# Reading a nanobody interface on a YlxR domain protein

The target is a YlxR domain-containing protein from Cyanobacteriota. Its site is a mostly helical surface, completed by neighboring loops and a little of a strand.

Target sequence: MKNQRRCVACRQLAGKETFWRFVRLYPSHQVQLDQGMGRSAYLCPNPDCLRVAQKKNRLGHALRTSVPEELYQSLWQRLANPSEMTSPCGDVSESTTCSRSQPL

Starting nanobody (VHH), the first running best: EVQLLESGGGEVQPGGSLRLSCAASGFTFPSYWMSWYRQAPGKQREWVSVIDREGNAQYAESVKGRFTISRDNAKNTLYLQMSSLRAEDTAVYYCVRISSALIGGRWRIFYYWGQGTLVTVKP

Predicted complex (target, then binder):
């Protein structure tokens, strides 16, 4: 119950570790990921929520400031290239847990 | 069984164009986000583009304005139209199916990879 936050896109309530945290810094109003003190907003780090947040300006509305397009570009890069998840099977068909964690 | 079969790679001059195709089978193609990745010799794989179920796209900064991702859900086919090609675009290009799920309180992103198709941009 404690430490719960809500995604600005899908409105899911979950523990804070579920989300990216965006902080509008005082006094610059610069928006940054994870670090800093100031008004905060939370977003599920998945493609569907990121698209909704970008298209509907959900971060800008929640943080009451403009969110630069380059922040969204960096988030797409982060989703697309998590440092440890280049290929579940190894590109040359190794491990038996190939495509592990496929939702279906 | 899930299959992603890329085609359309080849050799092209700088400034030229190529169109990559990815034939998908073994799953409900229209229900998935699809993506292109590439791997240049000696480098790590990098994301190129992603397209949602409705055809809305996002691009890596390095290809924005030059590449266009698209999908034909009736034909279960993903496309990448590449134009204004440069030497640094030389890579093996991979068709990738993307999904995600919340597992143990954490979001996980899952990738199913095709075999890749080679694009070579030669001077």
């Amino acid at each position: 119950m404690k430490n719960q936050r809500r995604c600005v896109a899908c409105r899911q309530l979950a523990g804070k570790e579920t989300f990216w945290r965006f902080v509008r810094l005082y006094p610059s109003h610069q928006v940054q990921l994870d670090q800093g003190m100031g008004r905060s907003a939370y977003l599920c780090p998945n493609p569907d929520c990121l698209r909704v947040a970008q298209k509907k300006n959900r971060l800008g509305h929640a943080l009451r400031t403009s969110v630069p397009e380059e922040l969204y570009q960096s988030l797409w890069q982060r989703l697309a290239n998590p440092s440890e998840m280049t290929s579940p099977c190894g590109d040359v068909s190794e491990s038996t847990t190939c495509s592990r964690s496929q939702p279906l | 069984e899930v299959q992603l079969l890329e085609s359309g790679g080849g050799e092209v001059q700088p400034g030229g164009s190529l169109r990559l195709s990815c034939a998908a089978s073994g799953f409900t193609f229209p229900s998935y986000w699809m993506s292109w990745y590439r791997q240049a010799p000696g480098k790590q794989r990098e994301w190129v583009s992603v397209i949602d179920r409705e055809g809305n796209a996002q691009y890596a900064e390095s290809v924005k304005g030059r590449f266009t991702i698209s999908r034909d859900n009736a034909k279960n086919t993903l496309y990448l139209q590449m134009s204004s090609l440069r030497a640094e675009d030389t890579a093996v290009y991979y068709c990738v199916r993307i999904s995600s799920a919340l597992i143990g309180g954490r979001w996980r992103i899952f990738y199913y990879w095709g075999q890749g198709t080679l694009v070579t941009v030669k001077p």

Every structure and outcome here is computed, and none is measured in an experiment. Residues are numbered sequentially along each chain, not by an antibody scheme, and all swaps are in the binder.

## 1. Position 56

Problem: What happens when CDR2 changes asparagine 56 to aspartate?

Solution: The mutant is predicted to bind more tightly. Asn56 only grazes target Arg51, whereas Asp56 forms salt bridges with target Arg51 and Lys55. The side chains are nearly the same size, so the gain probably comes from placing a negative charge against this basic stretch of helix. Asp56 joins the running best.

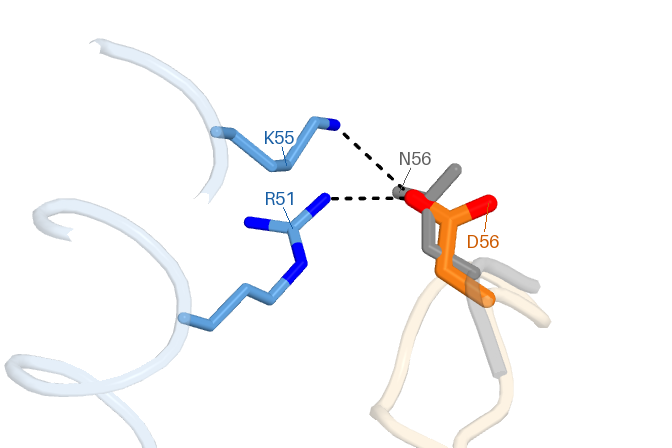
Asparagine 56 to aspartate, with the old side chain gray, the new one orange, and target Arg51 and Lys55 blue. The close-ups each come from a single predicted structure, whose polar contacts are dashed; the text follows the consensus of the predictions, so the two can differ.

## 2. Position 103

Problem: How does isoleucine 103 to threonine, in CDR3, fare?

Solution: Predicted binding is about the same. The pose moves, but neither residue keeps a contact with the target, which may be why a greasy and a polar side chain serve equally well. Ile103 stays.

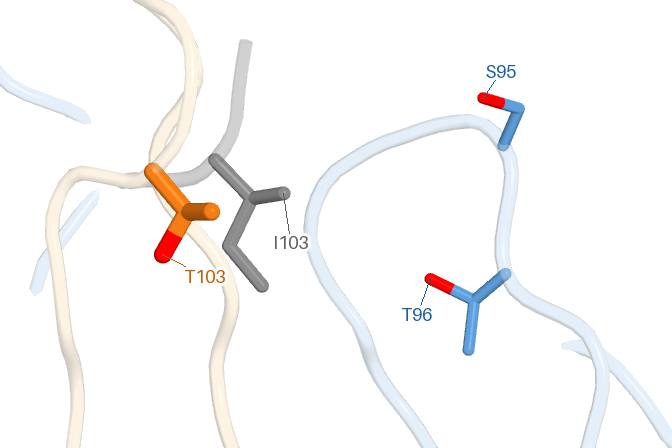
Isoleucine 103 to threonine, with target Ser95 and Thr96.

## 3. Position 52

Problem: What follows from swapping aspartate 52 to methionine in CDR2?

Solution: The modelled interaction gets weaker. Asp52 makes a salt bridge with target Arg51; methionine lies against target Arg51 and Trp76 but offers no charge. As the binder shifts, its Trp33 loses packing on both those residues, and its Ile109 leaves target Asn46. New contacts from binder Glu54 to target Arg51 and binder Lys64 to target Gln73 apparently do not compensate. Asp52 stays.

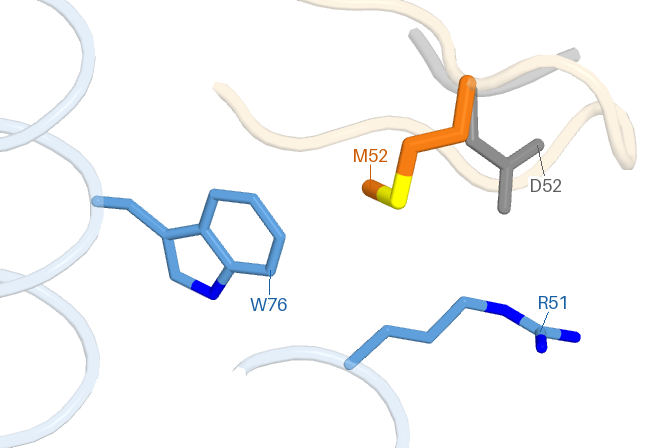
Aspartate 52 to methionine, with target Arg51 and Trp76.

## 4. Position 32

Problem: In CDR1, what is the effect of tyrosine 32 to asparagine?

Solution: The calculation shows no real preference. The binder settles differently, yet neither side chain steadily engages the target, so the ring seems dispensable. The running best keeps Tyr32.

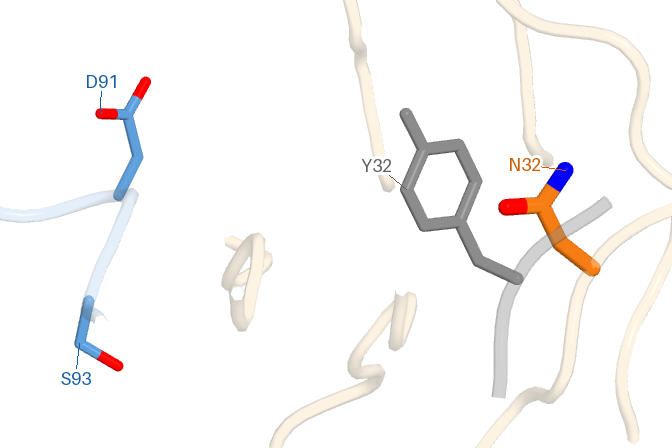
Tyrosine 32 to asparagine, with target Asp91 and Ser93.

## 5. Position 107

Problem: How does the design respond to tryptophan 107 to aspartate in CDR3?

Solution: It is far less likely to bind, by the model. Trp107 rests on target Thr18 and the loop of Cys44, Pro45 and Asn46, while the mutant cannot be placed reliably at all. A small, charged side chain presumably cannot replace the broad indole surface. Trp107 is retained.

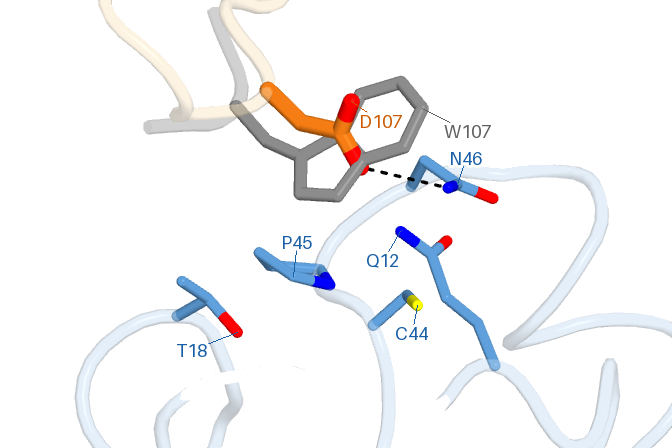
Tryptophan 107 to aspartate, with target Gln12, Thr18, Cys44, Pro45 and Asn46.

## 6. Position 110

Problem: What does phenylalanine 110 to leucine do in CDR3?

Solution: The swap is computed to be unfavorable. Phe110 has no lasting target contact, and Leu110 merely brushes target Val92. However, the pose changes, and binder Tyr111 and Trp113 both lose their packing on target Met85. The ring may help by positioning its neighbors. Phe110 stays.

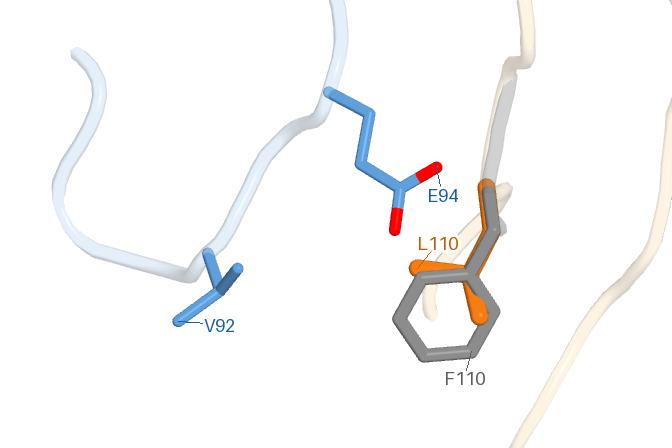
Phenylalanine 110 to leucine, with the old binder laid onto the new pose beside target Val92 and Glu94.

## 7. Position 102

Problem: How does leucine 102 to isoleucine, in CDR3, compare with the running best?

Solution: This mutant is strongly disfavored by the calculation. Leu102 lightly touches target Gln12 and Thr18, and with isoleucine no dependable pose emerges. Such faint contacts do not explain the loss, though branching next to the backbone might disturb the loop. Leu102 remains.

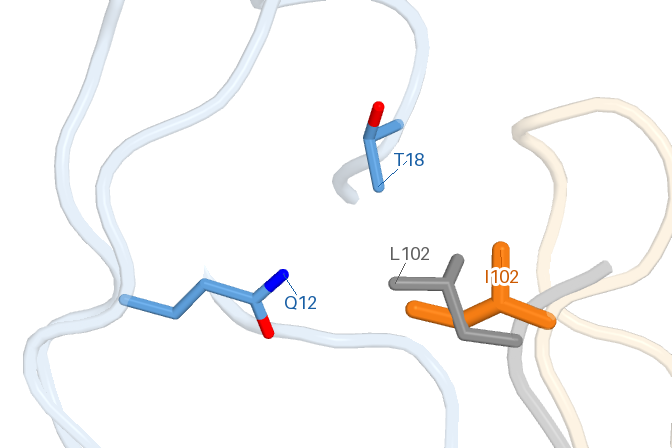
Leucine 102 to isoleucine, with target Gln12 and Thr18.

## 8. Position 100

Problem: What comes of serine 100 to isoleucine in CDR3?

Solution: By the model, binding becomes much less likely. Ser100 just reaches target Asn46 and Pro47, and the mutant has no well-defined placement. A bulky, branched side chain may not fit where serine does. Ser100 is kept.

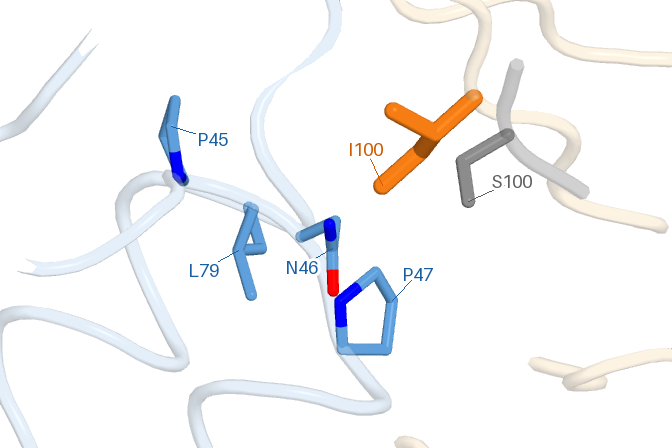
Serine 100 to isoleucine, with target Pro45, Asn46, Pro47 and Leu79.

## 9. Position 97

Problem: At the start of CDR3, what does arginine 97 to lysine change?

Solution: The mutant is predicted to bind more weakly. Arg97 forms a salt bridge with target Asp91, but in the altered pose Lys97 finds no steady partner. Both are positive, so arginine's reach and forked tip probably matter. Arg97 stays.

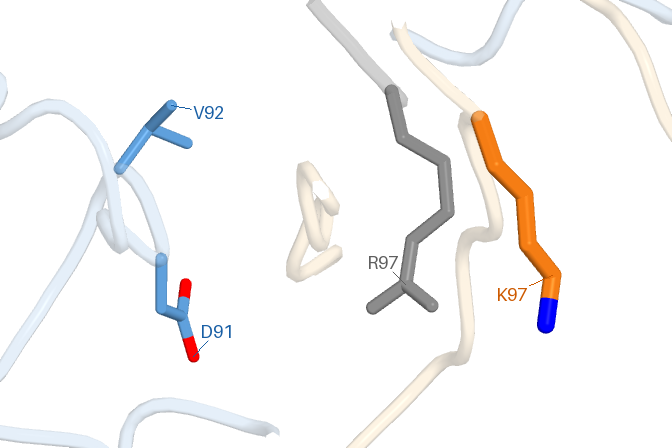
Arginine 97 to lysine, with target Asp91 and Val92.

## 10. Position 98

Problem: How does isoleucine 98 to valine, in CDR3, turn out?

Solution: The modelled interaction gets stronger. Both residues only skim target Pro47, so the local contact does not account for the gain. The pose adjusts and binder Lys64 gains a hydrogen bond to target Gln73, suggesting that the smaller side chain lets the binder seat better. Val98 is carried forward with Asp56.

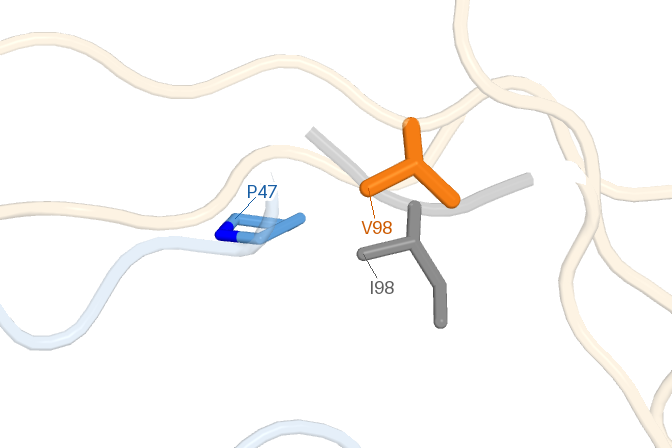
Isoleucine 98 to valine, with target Pro47.

## 11. Position 102

Problem: With Val98 in the binder, what is the result of leucine 102 to isoleucine?

Solution: The swap is again computed to be highly unfavorable. Leu102 still grazes target Gln12 and Thr18, and the isoleucine mutant still lacks a trustworthy pose. The same result in both backgrounds suggests that CDR3 depends on leucine's shape. Leu102 stays.

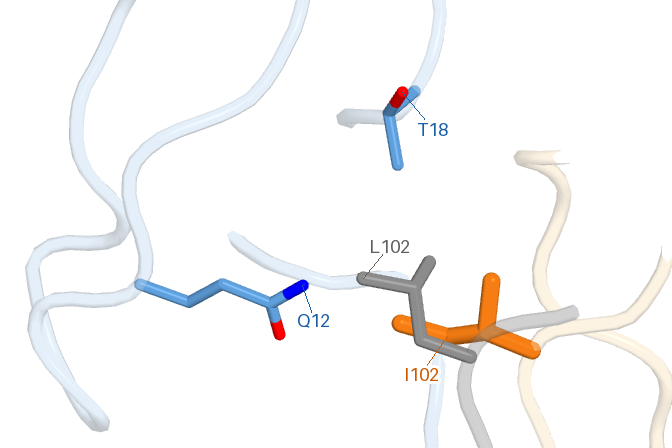
Leucine 102 to isoleucine, shown with target Gln12 and Thr18.

## 12. Position 111

Problem: Near the end of CDR3, what follows from tyrosine 111 to leucine?

Solution: The calculation favors this mutant. Tyr111 hydrogen bonds to the backbone of target Leu79 and lies against target Met85, whereas Leu111, in a shifted pose, only brushes target Ser87. Giving up those contacts does not explain a gain; perhaps a more compact hydrophobic residue suits the loop. Leu111 enters the running best.

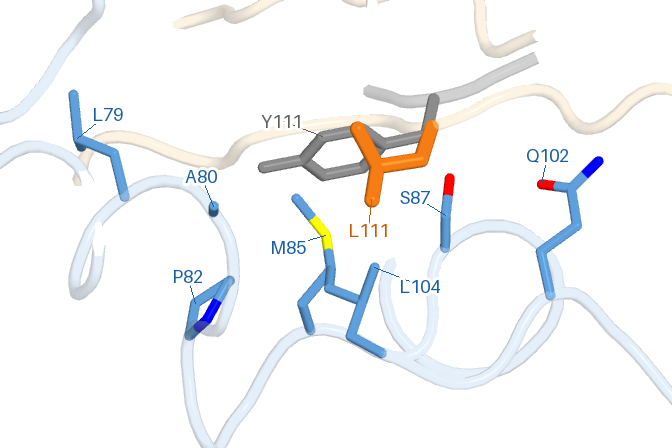
Tyrosine 111 to leucine, with target residues including Leu79, Met85 and Ser87.

## 13. Position 108

Problem: What is the effect of arginine 108 to lysine in CDR3?

Solution: The modelled interaction holds about level. The pose moves, and a glancing contact with target Met85 gives way to one with target Glu84. Neither basic residue seems to contribute much directly. Arg108 is kept.

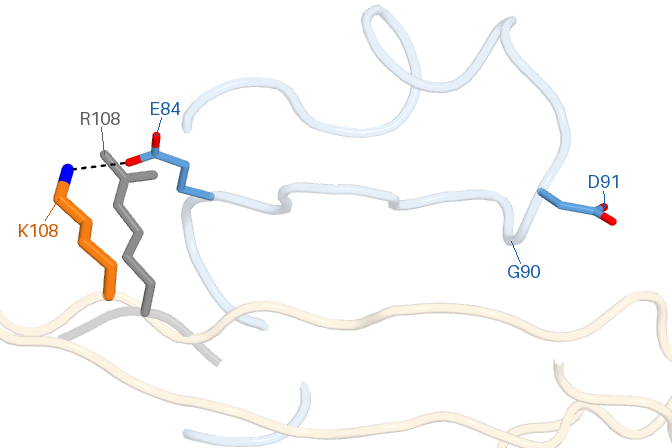
Arginine 108 to lysine, with target Glu84, Gly90 and Asp91.

## 14. Position 111

Problem: How does leucine 111 to aspartate, in CDR3, fare?

Solution: The model makes this mutant far less likely to bind. Leu111 has only a light contact with target Ser87, yet aspartate leaves the complex without a reliable pose. Since tyrosine and leucine are both accepted, the position probably needs nonpolar bulk or tolerates negative charge poorly. Leu111 stays.

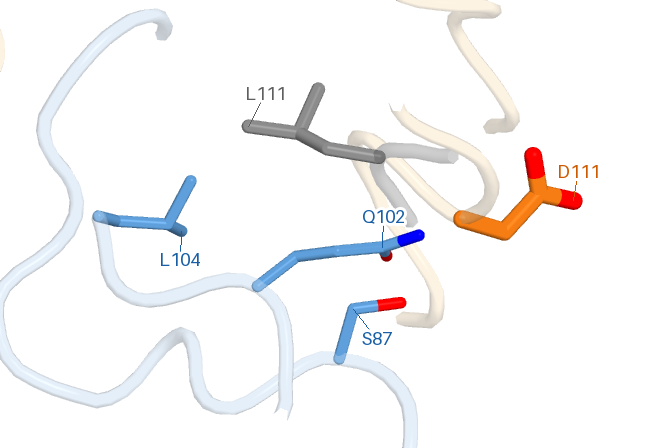
Leucine 111 to aspartate, with the mutant laid onto the earlier design's pose beside target Ser87, Gln102 and Leu104.

## 15. Position 109

Problem: What happens with isoleucine 109 to valine in CDR3?

Solution: Predicted binding is much weaker. In the running best, Ile109 nestles against target Leu79; the shorter valine hardly reaches it, and the pose changes. Isoleucine's extra carbon appears to complete an important hydrophobic contact. Ile109 remains.

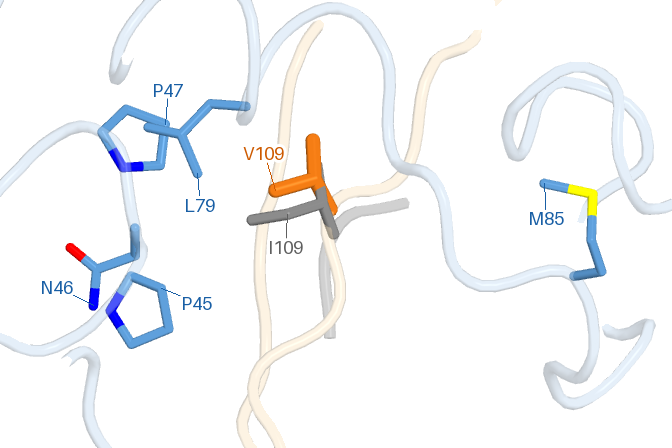
Isoleucine 109 to valine, with target Pro45, Asn46, Pro47, Leu79 and Met85.

## 16. Position 105

Problem: In the middle of CDR3, what does glycine 105 to asparagine do?

Solution: The swap is computed to be roughly neutral. The backbone hydrogen bond to target Thr18 survives a shift in pose, and Asn105 adds packing and a hydrogen bond with target Glu17. That addition may only repay the cost of taking polar groups out of water. Gly105 stays.

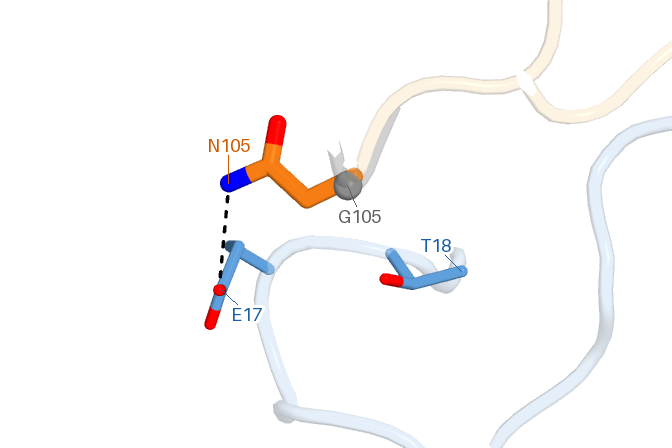
Glycine 105 to asparagine, with target Glu17 and Thr18.

## 17. Position 110

Problem: How does phenylalanine 110 to tyrosine, in CDR3, compare with the running best?

Solution: It is predicted to bind about as tightly. Phe110 now skims target Met85 and Ser87, while Tyr110 leans on target Asp91 in an adjusted pose. With tyrosine tolerated and leucine disfavored earlier, the aromatic ring looks like the useful feature. Phe110 is retained.

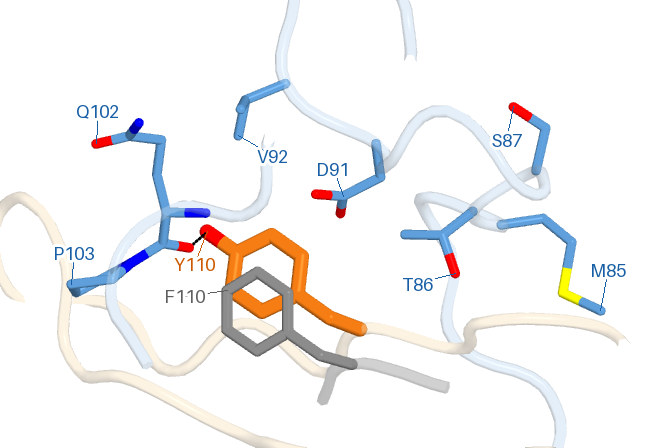
Phenylalanine 110 to tyrosine, with target residues including Met85, Ser87 and Asp91.

## 18. Position 100

Problem: What results from serine 100 to threonine in CDR3?

Solution: The modelled interaction gets far weaker. Thr100 presses on target Asn46 and Pro47, which serine only grazes. The binder moves, bringing its Tyr94 against target Val92 but breaking the salt bridge from its Asp52 to target Arg51. Threonine and isoleucine both branch next to the backbone, so bulk there probably pushes the interface out of register. Ser100 stays.

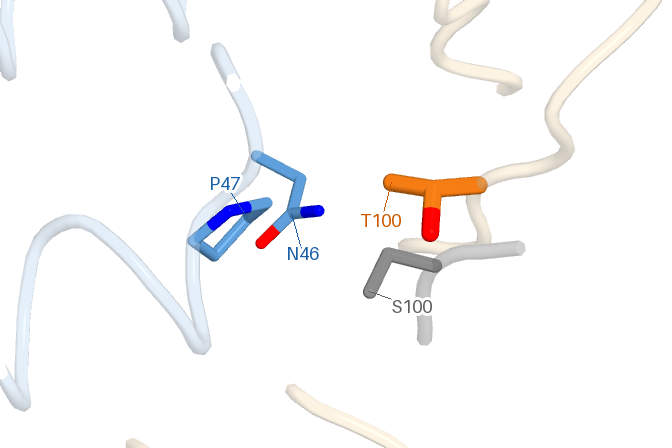
Serine 100 to threonine, with target Asn46 and Pro47.

## What this target wants from a binder

The overall best design combines asparagine 56 to aspartate, isoleucine 98 to valine and tyrosine 111 to leucine. It is predicted to bind far more tightly than the start, and its interface is modelled with confidence.

Final sequence: EVQLLESGGGEVQPGGSLRLSCAASGFTFPSYWMSWYRQAPGKQREWVSVIDREGDAQYAESVKGRFTISRDNAKNTLYLQMSSLRAEDTAVYYCVRVSSALIGGRWRIFLYWGQGTLVTVKP

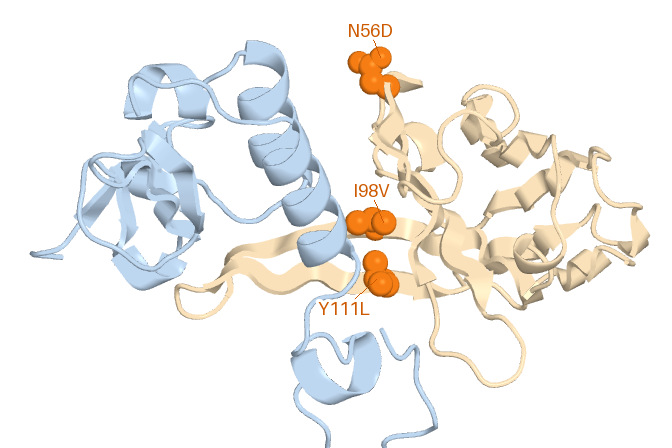
The whole final complex, with the target pale blue, the binder pale orange, and side chains that differ from the start as orange spheres.

The predictions favor matching charges in CDR2: binder Asp52 and Asp56 meet target Arg51, Asp56 also reaches target Lys55, and binder Arg53 pairs with target Asp48. Nearby, binder Trp33, Trp47, Val50 and Gln58 gather around target Trp76, and binder Tyr37 hydrogen bonds to the backbone of target Ala80. No swap tests this cluster or Arg53 directly.

In CDR3, the predictions favor a broad aromatic Trp107 on the target's Cys44 to Asn46 loop and a hydrophobic Ile109 long enough to reach target Leu79. They also prefer arginine at binder position 97, valine at 98, a small serine at 100, leucine at 102 and 111, and an aromatic ring at 110. Binder positions 32, 103, 105 and 108 tolerate the swaps tried.

By the calculation, the changes to avoid in the binder are removing the charge at 52, shortening 97 or 109, adding a branch next to the backbone at 100 or 102, and placing aspartate at 107 or 111.